# Fitting a nanobody to an RNA polymerase alpha C-terminal domain-containing protein

The nanobody in this study covers a surface of helices and adjoining loops, where a tyrosine lies among charged side chains, amides and exposed backbone groups. That surface belongs to a bacterial RNA polymerase alpha subunit C-terminal domain-containing protein. All structures and binding effects described here are computed, and none has been measured.

Target sequence: MSIRTCDRGHTYEKKSDCPTCPICEKERKPERGFLSTLSAPARRALENQGVHSLEELSAYSEKEILKLHGLGKSSIPKLRAALGEKGLTFKD

Starting nanobody: QVQLVQSGGGLVQAGGSLRLSCAASVRIFNHYDFGWYRQAPGKQRELVADITPFSDTNYADSGKGRFTISRDNAKNTVYLQMNRLKPEDTAVYYCHAKSRVSPSEEAWGQGTQVTVSS

Structure prediction before any mutation:
């Protein structure tokens, strides 16, 4: 039995030679779909900021997201709705 | 697993300048808020300046107008430029990092002494 701690602080039992933390993988997995609904500039803006999931998006406020080049006010309602479907909101 | 390594402190006469550096060992630098704090003997650690991933800055009154925080994404480094230093600025300075996407990820640098002689 081997207990590992990943770069984000999760602990888990290593059951295979897979190098990936299963908790981090689970947290990332469902979010790619919302990026596909955005215009290419808005998608690129979020990806360049390192935002690949709705959980990561929720770490930022609407004001902060609007500072990204290529992401305009018209994207905010779509993003807010996507967050709401997962029980999340933008940061205050 | 965030590691912060500080440099740039030392002894300087009043009116002088120093630049503090804080190199961050992180995978995605843009996920972090960074700050500089200081602690003089017998006093509580206090905020000096902080900076968001979007380079928005906030300054404590004690250094406002004299201190500038900045970040360099290419070097994963945060800076504090301190100008017109006063003996009252003498303290150990600490850099601080806190992840936006994993808020339990928080780290402090080892501290660097800044001494301002009159």

Residues are numbered sequentially along each chain, without an antibody numbering scheme. All three binding loops (CDRs) reach the target. In CDR1, Asn30 and His31 hydrogen-bond to target Gln49 and Gly50, respectively. In CDR2, Phe54 rests on a patch around target Tyr60, and Asp56 pairs with target Lys67. In CDR3, Arg100 pairs with target Glu64, and Val101 lies against target Glu56.

Each candidate is made from, and compared with, the best design so far, called the current lead. Mutations always refer to the nanobody.

## 1. Positions 54, 56 and 101

Together, Phe54→Tyr, Asp56→Tyr and Val101→Thr are expected to reduce affinity. The candidate gives up the salt bridge to target Lys67 and adds hydroxyl groups at two nonpolar contacts. It has no reliably modelled binding position, so the cause is uncertain, and the starting design remains the current lead.

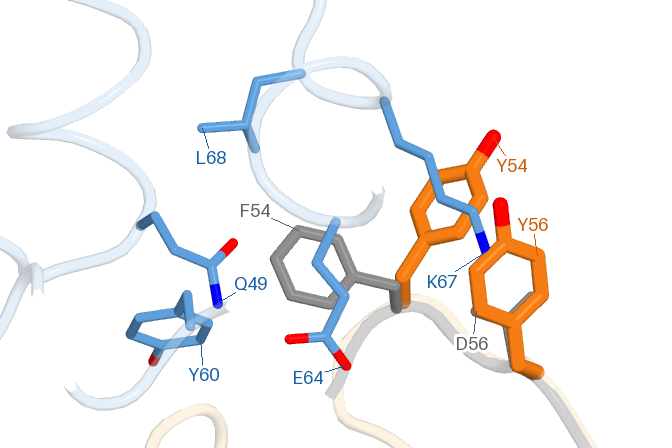
Phe54→Tyr and Asp56→Tyr are overlaid on the earlier pose near target Tyr60 and Lys67, with old side chains gray, new ones orange and target residues blue. Throughout, dashed lines are the polar contacts of just the one model drawn; only those that persist from model to model count as bonds in the text.

## 2. Positions 100, 101 and 102

The candidate with Arg100→Tyr, Val101→Tyr and Ser102→Val ranks lower. In the current lead, Arg100 hydrogen-bonds to the backbone of target Ala59 and forms a salt bridge with target Glu64, despite the nearby positive charge of target Lys91. Tyrosine cannot keep that bridge, which may matter, but the new contacts are unresolved.

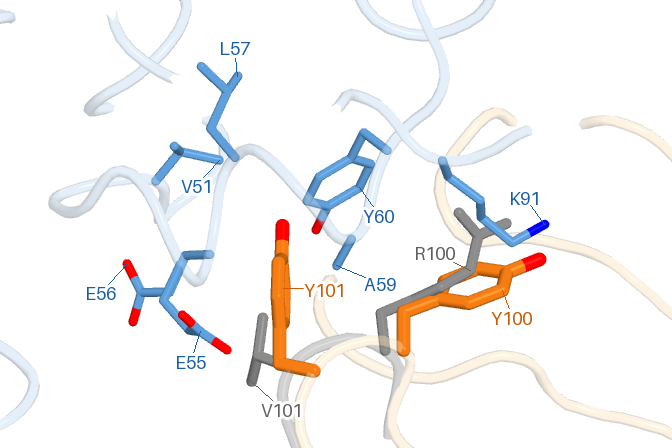
Arg100→Tyr and Val101→Tyr are overlaid on the earlier pose near target Glu56, Ala59 and Lys91.

## 3. Position 54

With Phe54→Val, computed binding goes up sharply. The phenylalanine ring touches target Gln49, Tyr60, Glu64, Lys67 and Leu68, whereas valine keeps only Tyr60 and Glu64. The gains appear in CDR1: Asn30 adds a hydrogen bond to the backbone of target Asn48, while His31 meets target Val51 and hydrogen-bonds to target Tyr60.

The smaller side chain probably lets the neighbouring loop settle closer, so a residue's own contacts can be a poor guide to its worth. This candidate becomes the current lead.

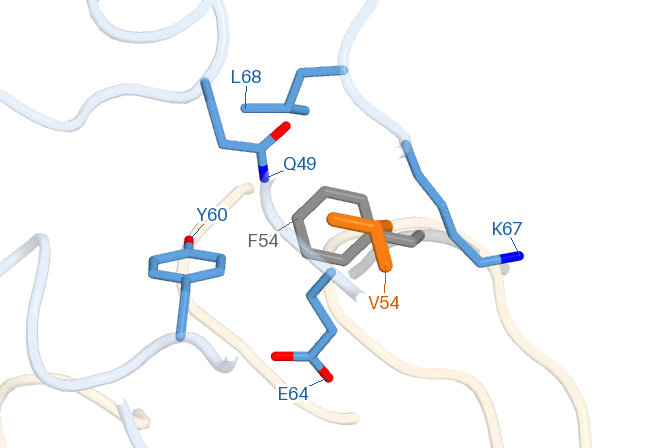
Phe54→Val is shown with target Gln49, Tyr60, Glu64, Lys67 and Leu68.

## 4. Positions 52, 54 and 100

The predicted effect of Thr52→Ile, Val54→Ile and Arg100→Ser is strongly negative. All three original residues meet target Glu64, although Thr52 only grazes it. Short, neutral serine cannot replace the arginine's salt bridge, but no dependable complex emerges and the three effects cannot be separated.

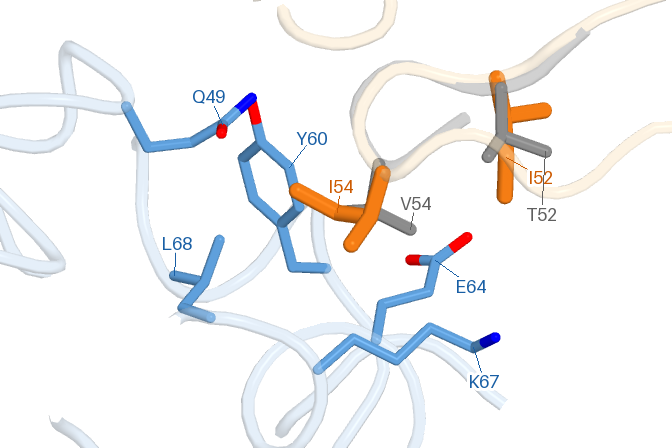
Val54→Ile and Thr52→Ile are overlaid on the earlier pose near target Tyr60 and Glu64.

## 5. Position 54

Val54→Gln is expected to reduce affinity greatly. Valine offers a compact nonpolar surface to target Tyr60 and Glu64. Glutamine is longer, more flexible and polar, and its amide may shed water here without finding a hydrogen-bond partner. Its actual placement is uncertain.

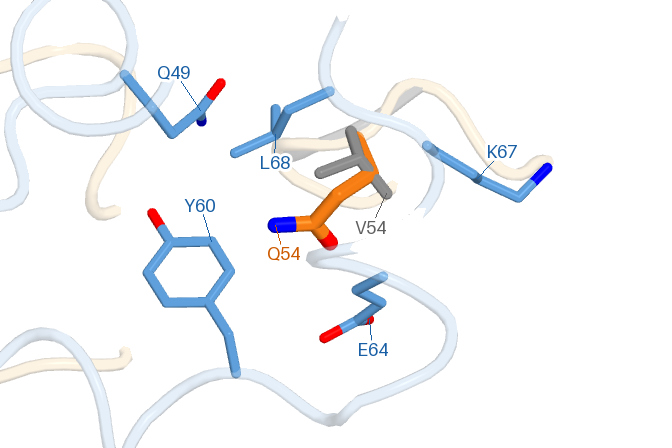
Val54→Gln is overlaid on the earlier pose near target Tyr60, Glu64 and Lys67.

## 6. Positions 52, 53 and 56

Computed binding goes down steeply with Thr52→Arg, Pro53→Lys and Asp56→Gly. Pro53 normally sits against target Tyr60, its backbone hydrogen-bonded to target Gln49. Two long cationic chains, a looser loop and the lost bridge to target Lys67 could each explain why the candidate finds no convincing fit.

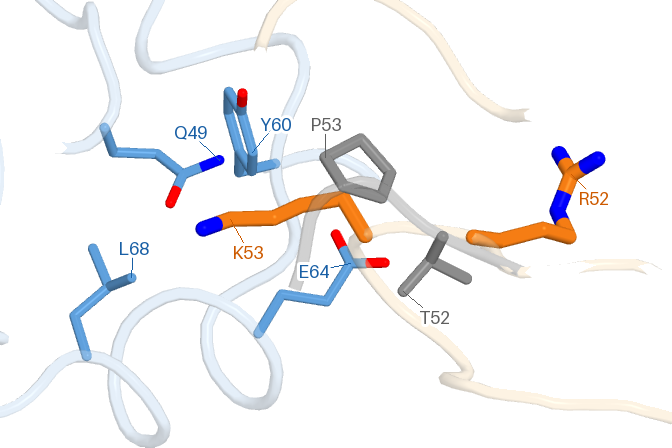
Pro53→Lys and Thr52→Arg are overlaid on the earlier pose near target Gln49, Tyr60 and Glu64.

## 7. Positions 30, 31 and 54

Combining Asn30→Leu, His31→Asp and Val54→Ile gives a candidate that ranks far lower. The original CDR1 pair hydrogen-bonds to target Asn48, Gln49, Gly50 and Tyr60. Leucine has no polar side-chain group, and aspartate replaces a ring with a negative charge. Either could disrupt this network, though the new arrangement is unresolved.

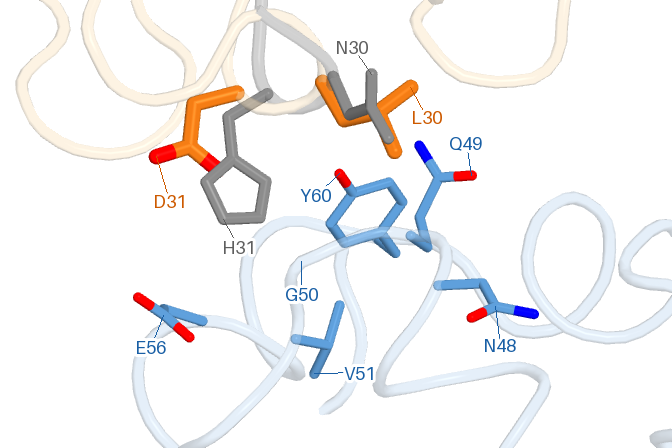
His31→Asp and Asn30→Leu are overlaid on the earlier pose near target Asn48, Gly50 and Tyr60.

## 8. Position 30

Asn30→Ser has a negative predicted effect. Serine hydrogen-bonds to target Gln49, but the asparagine's bonds to target Asn48 and Tyr60 disappear. Next door, His31 loses its contacts with target Val51 and Tyr60 and leans on target Glu56. A small mutation thus appears to unsettle its neighbour.

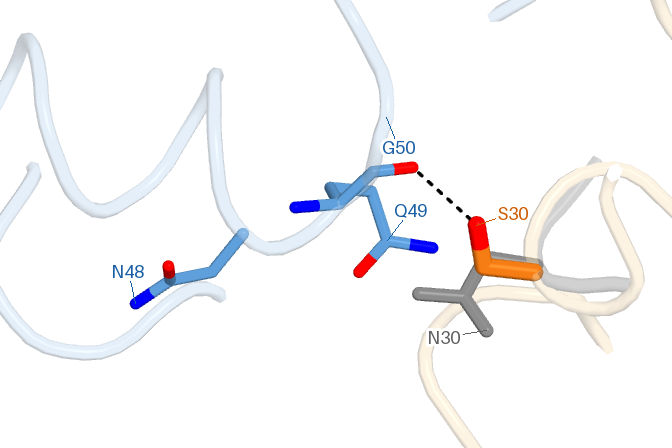
Asn30→Ser appears beside target Asn48, Gln49 and Gly50.

## 9. Position 31

After His31→Tyr, computed binding goes down markedly. Histidine hydrogen-bonds to target Tyr60 and the backbone of target Gly50, while nestling against both and against target Val51. Tyrosine merely brushes target Gly50 and Tyr60, and the nanobody shifts position. The larger ring probably cannot reproduce histidine's bonding geometry.

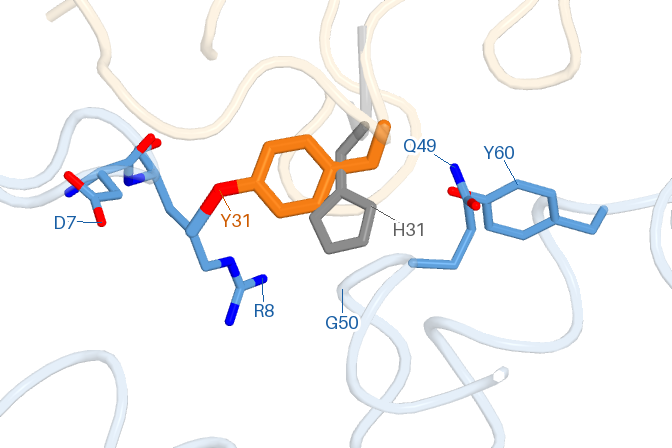
His31→Tyr is shown with the old binder laid onto the new pose, alongside target Asp7, Arg8, Gly50 and Tyr60.

## 10. Positions 30, 52 and 54

Asn30→Gly, Thr52→Ser and Val54→Phe are together expected to reduce affinity severely. Glycine removes the amide that reaches target Asn48, and phenylalanine reverses the favourable mutation of candidate 3. Both are plausible causes, but there is no trustworthy structure to distinguish them.

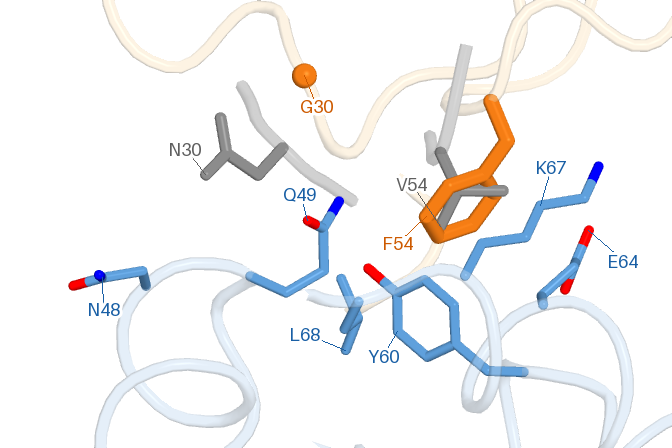
Val54→Phe and Asn30→Gly appear with target Asn48, Gln49, Tyr60 and Glu64.

## 11. Positions 53, 54 and 100

With Pro53→Lys, Val54→Leu and Arg100→Leu, the design ranks much lower. Two residues that rest on target Tyr60 change at once, and leucine at position 100 cannot pair with target Glu64. The binding mode is left uncertain, and no single mutation can be blamed.

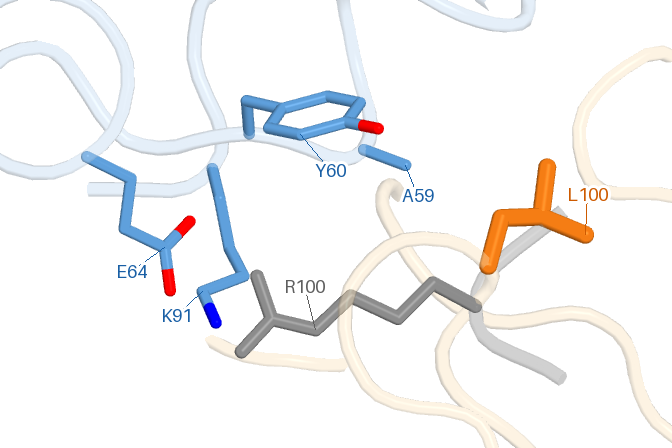
Arg100→Leu is shown among target Ala59, Tyr60, Glu64 and Lys91.

## 12. Position 54

Val54→Ile leaves computed binding about the same. Isoleucine keeps the contacts with target Tyr60 and Glu64 and also reaches target Lys67, without evident benefit. Both residues are nonpolar and branch next to the backbone, which may be what this site suits. The result also suggests that candidates 4 and 7 suffer from their other mutations. The current lead keeps valine.

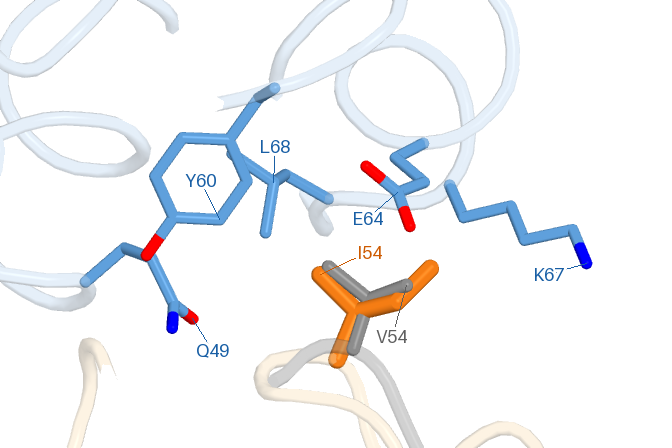
Val54→Ile appears beside target Tyr60, Glu64 and Lys67.

## 13. Positions 28, 54 and 100

For Ile28→Thr, Val54→Phe and Arg100→Lys, the predicted effect is large and negative. Ile28 only skims target Gly50, and lysine preserves the arginine's charge, though not its flat, hydrogen-bonding tip. Since the unfavourable Phe54 also returns and the complex is poorly defined, whether lysine alone would serve remains unknown.

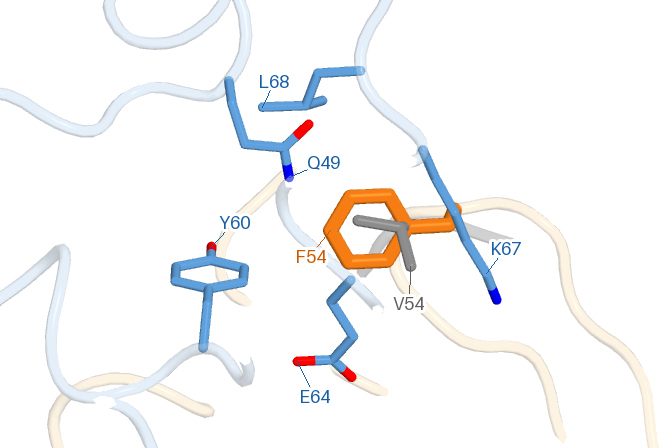
Val54→Phe is shown with target Tyr60, Glu64, Lys67 and Leu68.

## 14. Position 53

Pro53→Tyr ranks far lower than the current lead. Proline restricts the backbone where it hydrogen-bonds to target Gln49, and its small ring fits against target Tyr60. Tyrosine plausibly both loosens the loop and crowds that contact, although no reliable placement is available to confirm either.

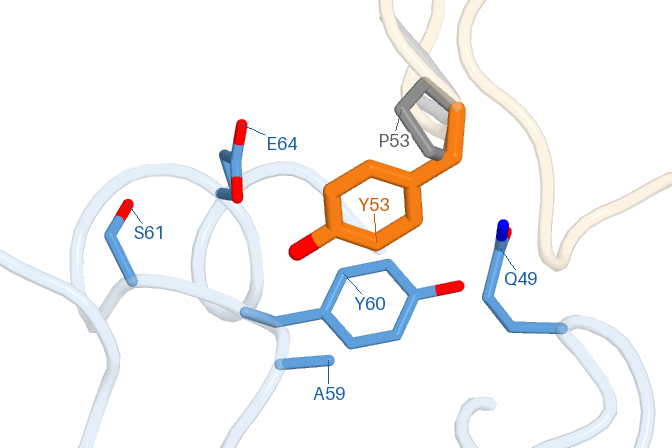
Pro53→Tyr is overlaid on the earlier pose near target Gln49, Tyr60 and Ser61.

## 15. Positions 30, 53 and 100

When Asn30→Ser, Pro53→Tyr and Arg100→Ser are combined, computed binding goes down heavily. The first two are each unfavourable alone, and the third removes the charge that pairs with target Glu64. The absence of a well-defined complex therefore says little about position 100 itself.

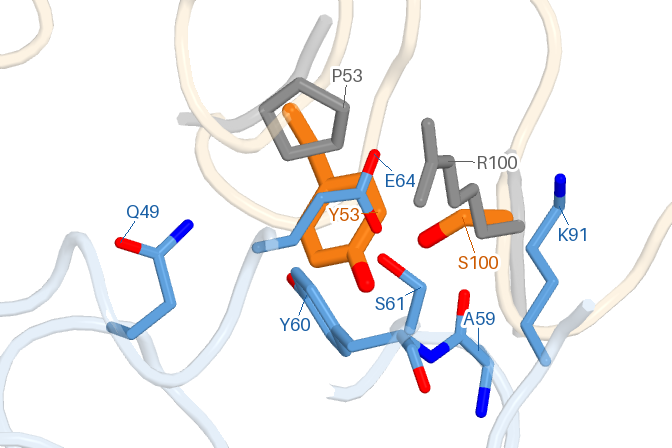
Arg100→Ser and Pro53→Tyr are overlaid on the earlier pose near target Ala59, Tyr60 and Glu64.

## 16. Positions 28, 30 and 105

Ile28→Gly, Asn30→Ser and Glu105→Asp are together expected to enhance affinity. Neither Gly28 nor Asp105 makes lasting contact with the target. Ser30 bonds to target Gln49 as in candidate 8, but this time the backbone hydrogen bond to target Tyr60 survives.

Glycine may give CDR1 the freedom to accommodate serine, although a contribution from Asp105 cannot be excluded. A mutation that is unfavourable alone can thus belong to a favourable combination. All three pass into the current lead.

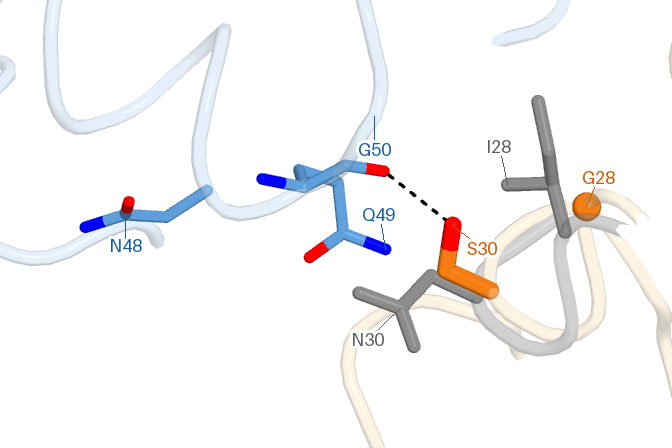
Asn30→Ser and Ile28→Gly appear with target Asn48, Gln49 and Gly50.

## 17. Position 30

The predicted effect of Ser30→Asp is strongly negative. Serine's hydroxyl hydrogen-bonds to the backbone of target Gln49. Charged aspartate cannot donate a side-chain hydrogen bond and may be repelled by backbone carbonyl oxygens, though its contacts cannot be modelled with confidence.

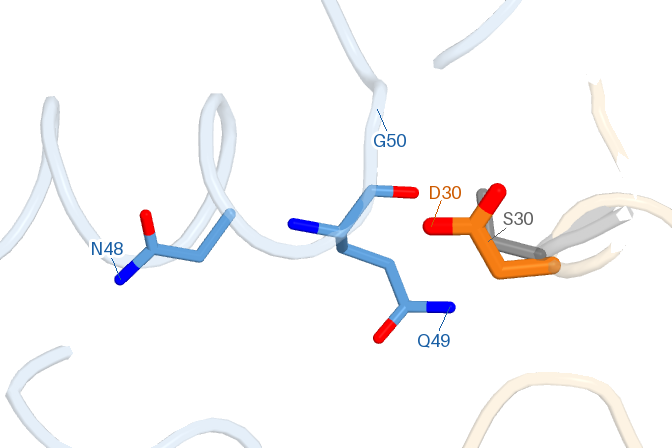
Ser30→Asp is overlaid on the earlier pose near target Asn48, Gln49 and Gly50.

## 18. Positions 27, 30 and 56

The candidate carrying Arg27→Val, Ser30→Ile and Asp56→Gly ranks higher. Ile30 lies against target Gln49 in place of serine's hydrogen bonds, and position 27 has no persistent contact before or after. Gly56 gives up the salt bridge and scarcely reaches target Lys67, while His31 loses touch with target Val51.

These contacts do not readily explain the gain. Exposed polar bonds compete with water, so losing them may cost little. The candidate becomes the current lead, with credit belonging to the three mutations as a set.

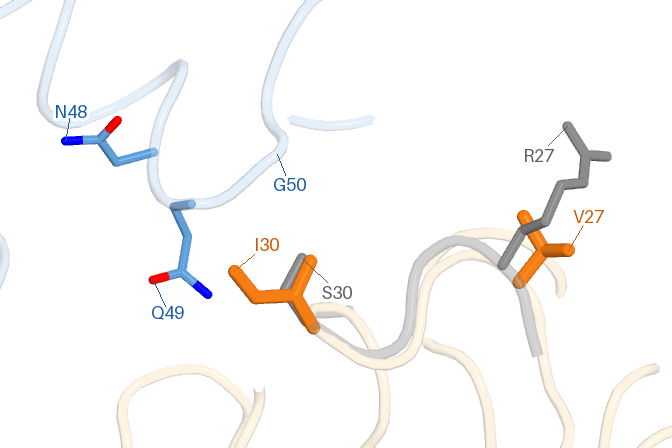
Ser30→Ile and Arg27→Val are shown with target Asn48, Gln49 and Gly50.

## 19. Positions 31, 52 and 100

His31→Phe, Thr52→Ser and Arg100→His send computed binding sharply down. Phenylalanine lacks the ring nitrogens available for hydrogen bonds to target Gly50 and Tyr60. Histidine at position 100, shorter than arginine and mostly neutral, is an unlikely partner for target Glu64. Either loss could matter, but the candidate has no clear binding position.

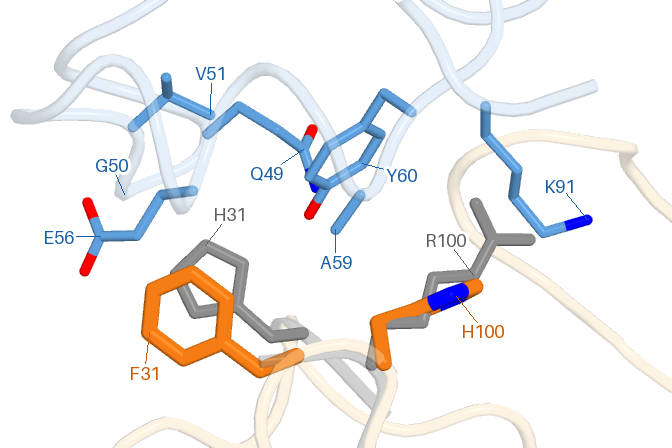
His31→Phe and Arg100→His are overlaid on the earlier pose near target Gly50, Ala59, Tyr60 and Lys91.

## The resulting design

Candidate 18 is the best overall and ranks far higher than the starting nanobody, with a confidently predicted interface. It carries Arg27→Val, Ile28→Gly, Asn30→Ile, Phe54→Val, Asp56→Gly and Glu105→Asp.

Final sequence: QVQLVQSGGGLVQAGGSLRLSCAASVVGFIHYDFGWYRQAPGKQRELVADITPVSGTNYADSGKGRFTISRDNAKNTVYLQMNRLKPEDTAVYYCHAKSRVSPSDEAWGQGTQVTVSS

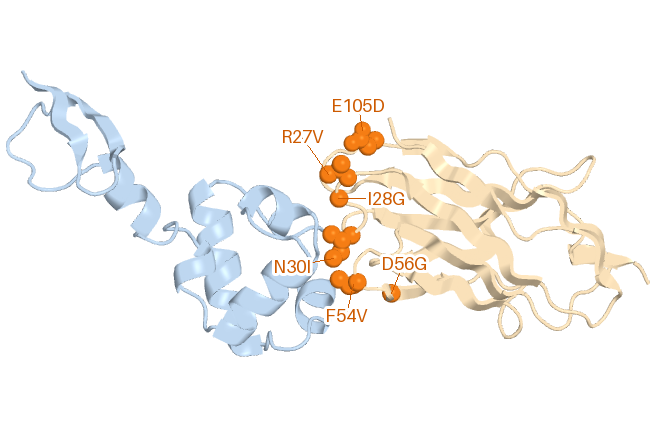
The final complex shows the target in pale blue and the nanobody in pale orange, with side chains that differ from the start as orange spheres.

## What this target wants from a binder

The predictions favour an interface centred on target Tyr60, which nanobody His31, Pro53 and Val54 all touch. Histidine at position 31 supplies a compact, hydrogen-bonding ring, and proline at 53 supplies a constrained backbone beside target Gln49. Tyrosine at either position greatly lowers computed binding. Position 54 does best with valine or isoleucine, while bulky phenylalanine and polar glutamine are best avoided.

In CDR3, the predictions favour keeping Arg100, whose long, positive side chain reaches target Ala59 and Glu64, and nonpolar Val101 against target Glu56. Every candidate replacing either ranks lower, although neither is mutated alone.

Position 30, beside target Gln49, accepts asparagine, serine or isoleucine depending on the accompanying residues, but aspartate is strongly disfavoured. The salt bridge from position 56 to target Lys67 is dispensable, at least in the final combination. Overall, the predictions favour preserving the close fit around target Tyr60 and varying the residues at its edges.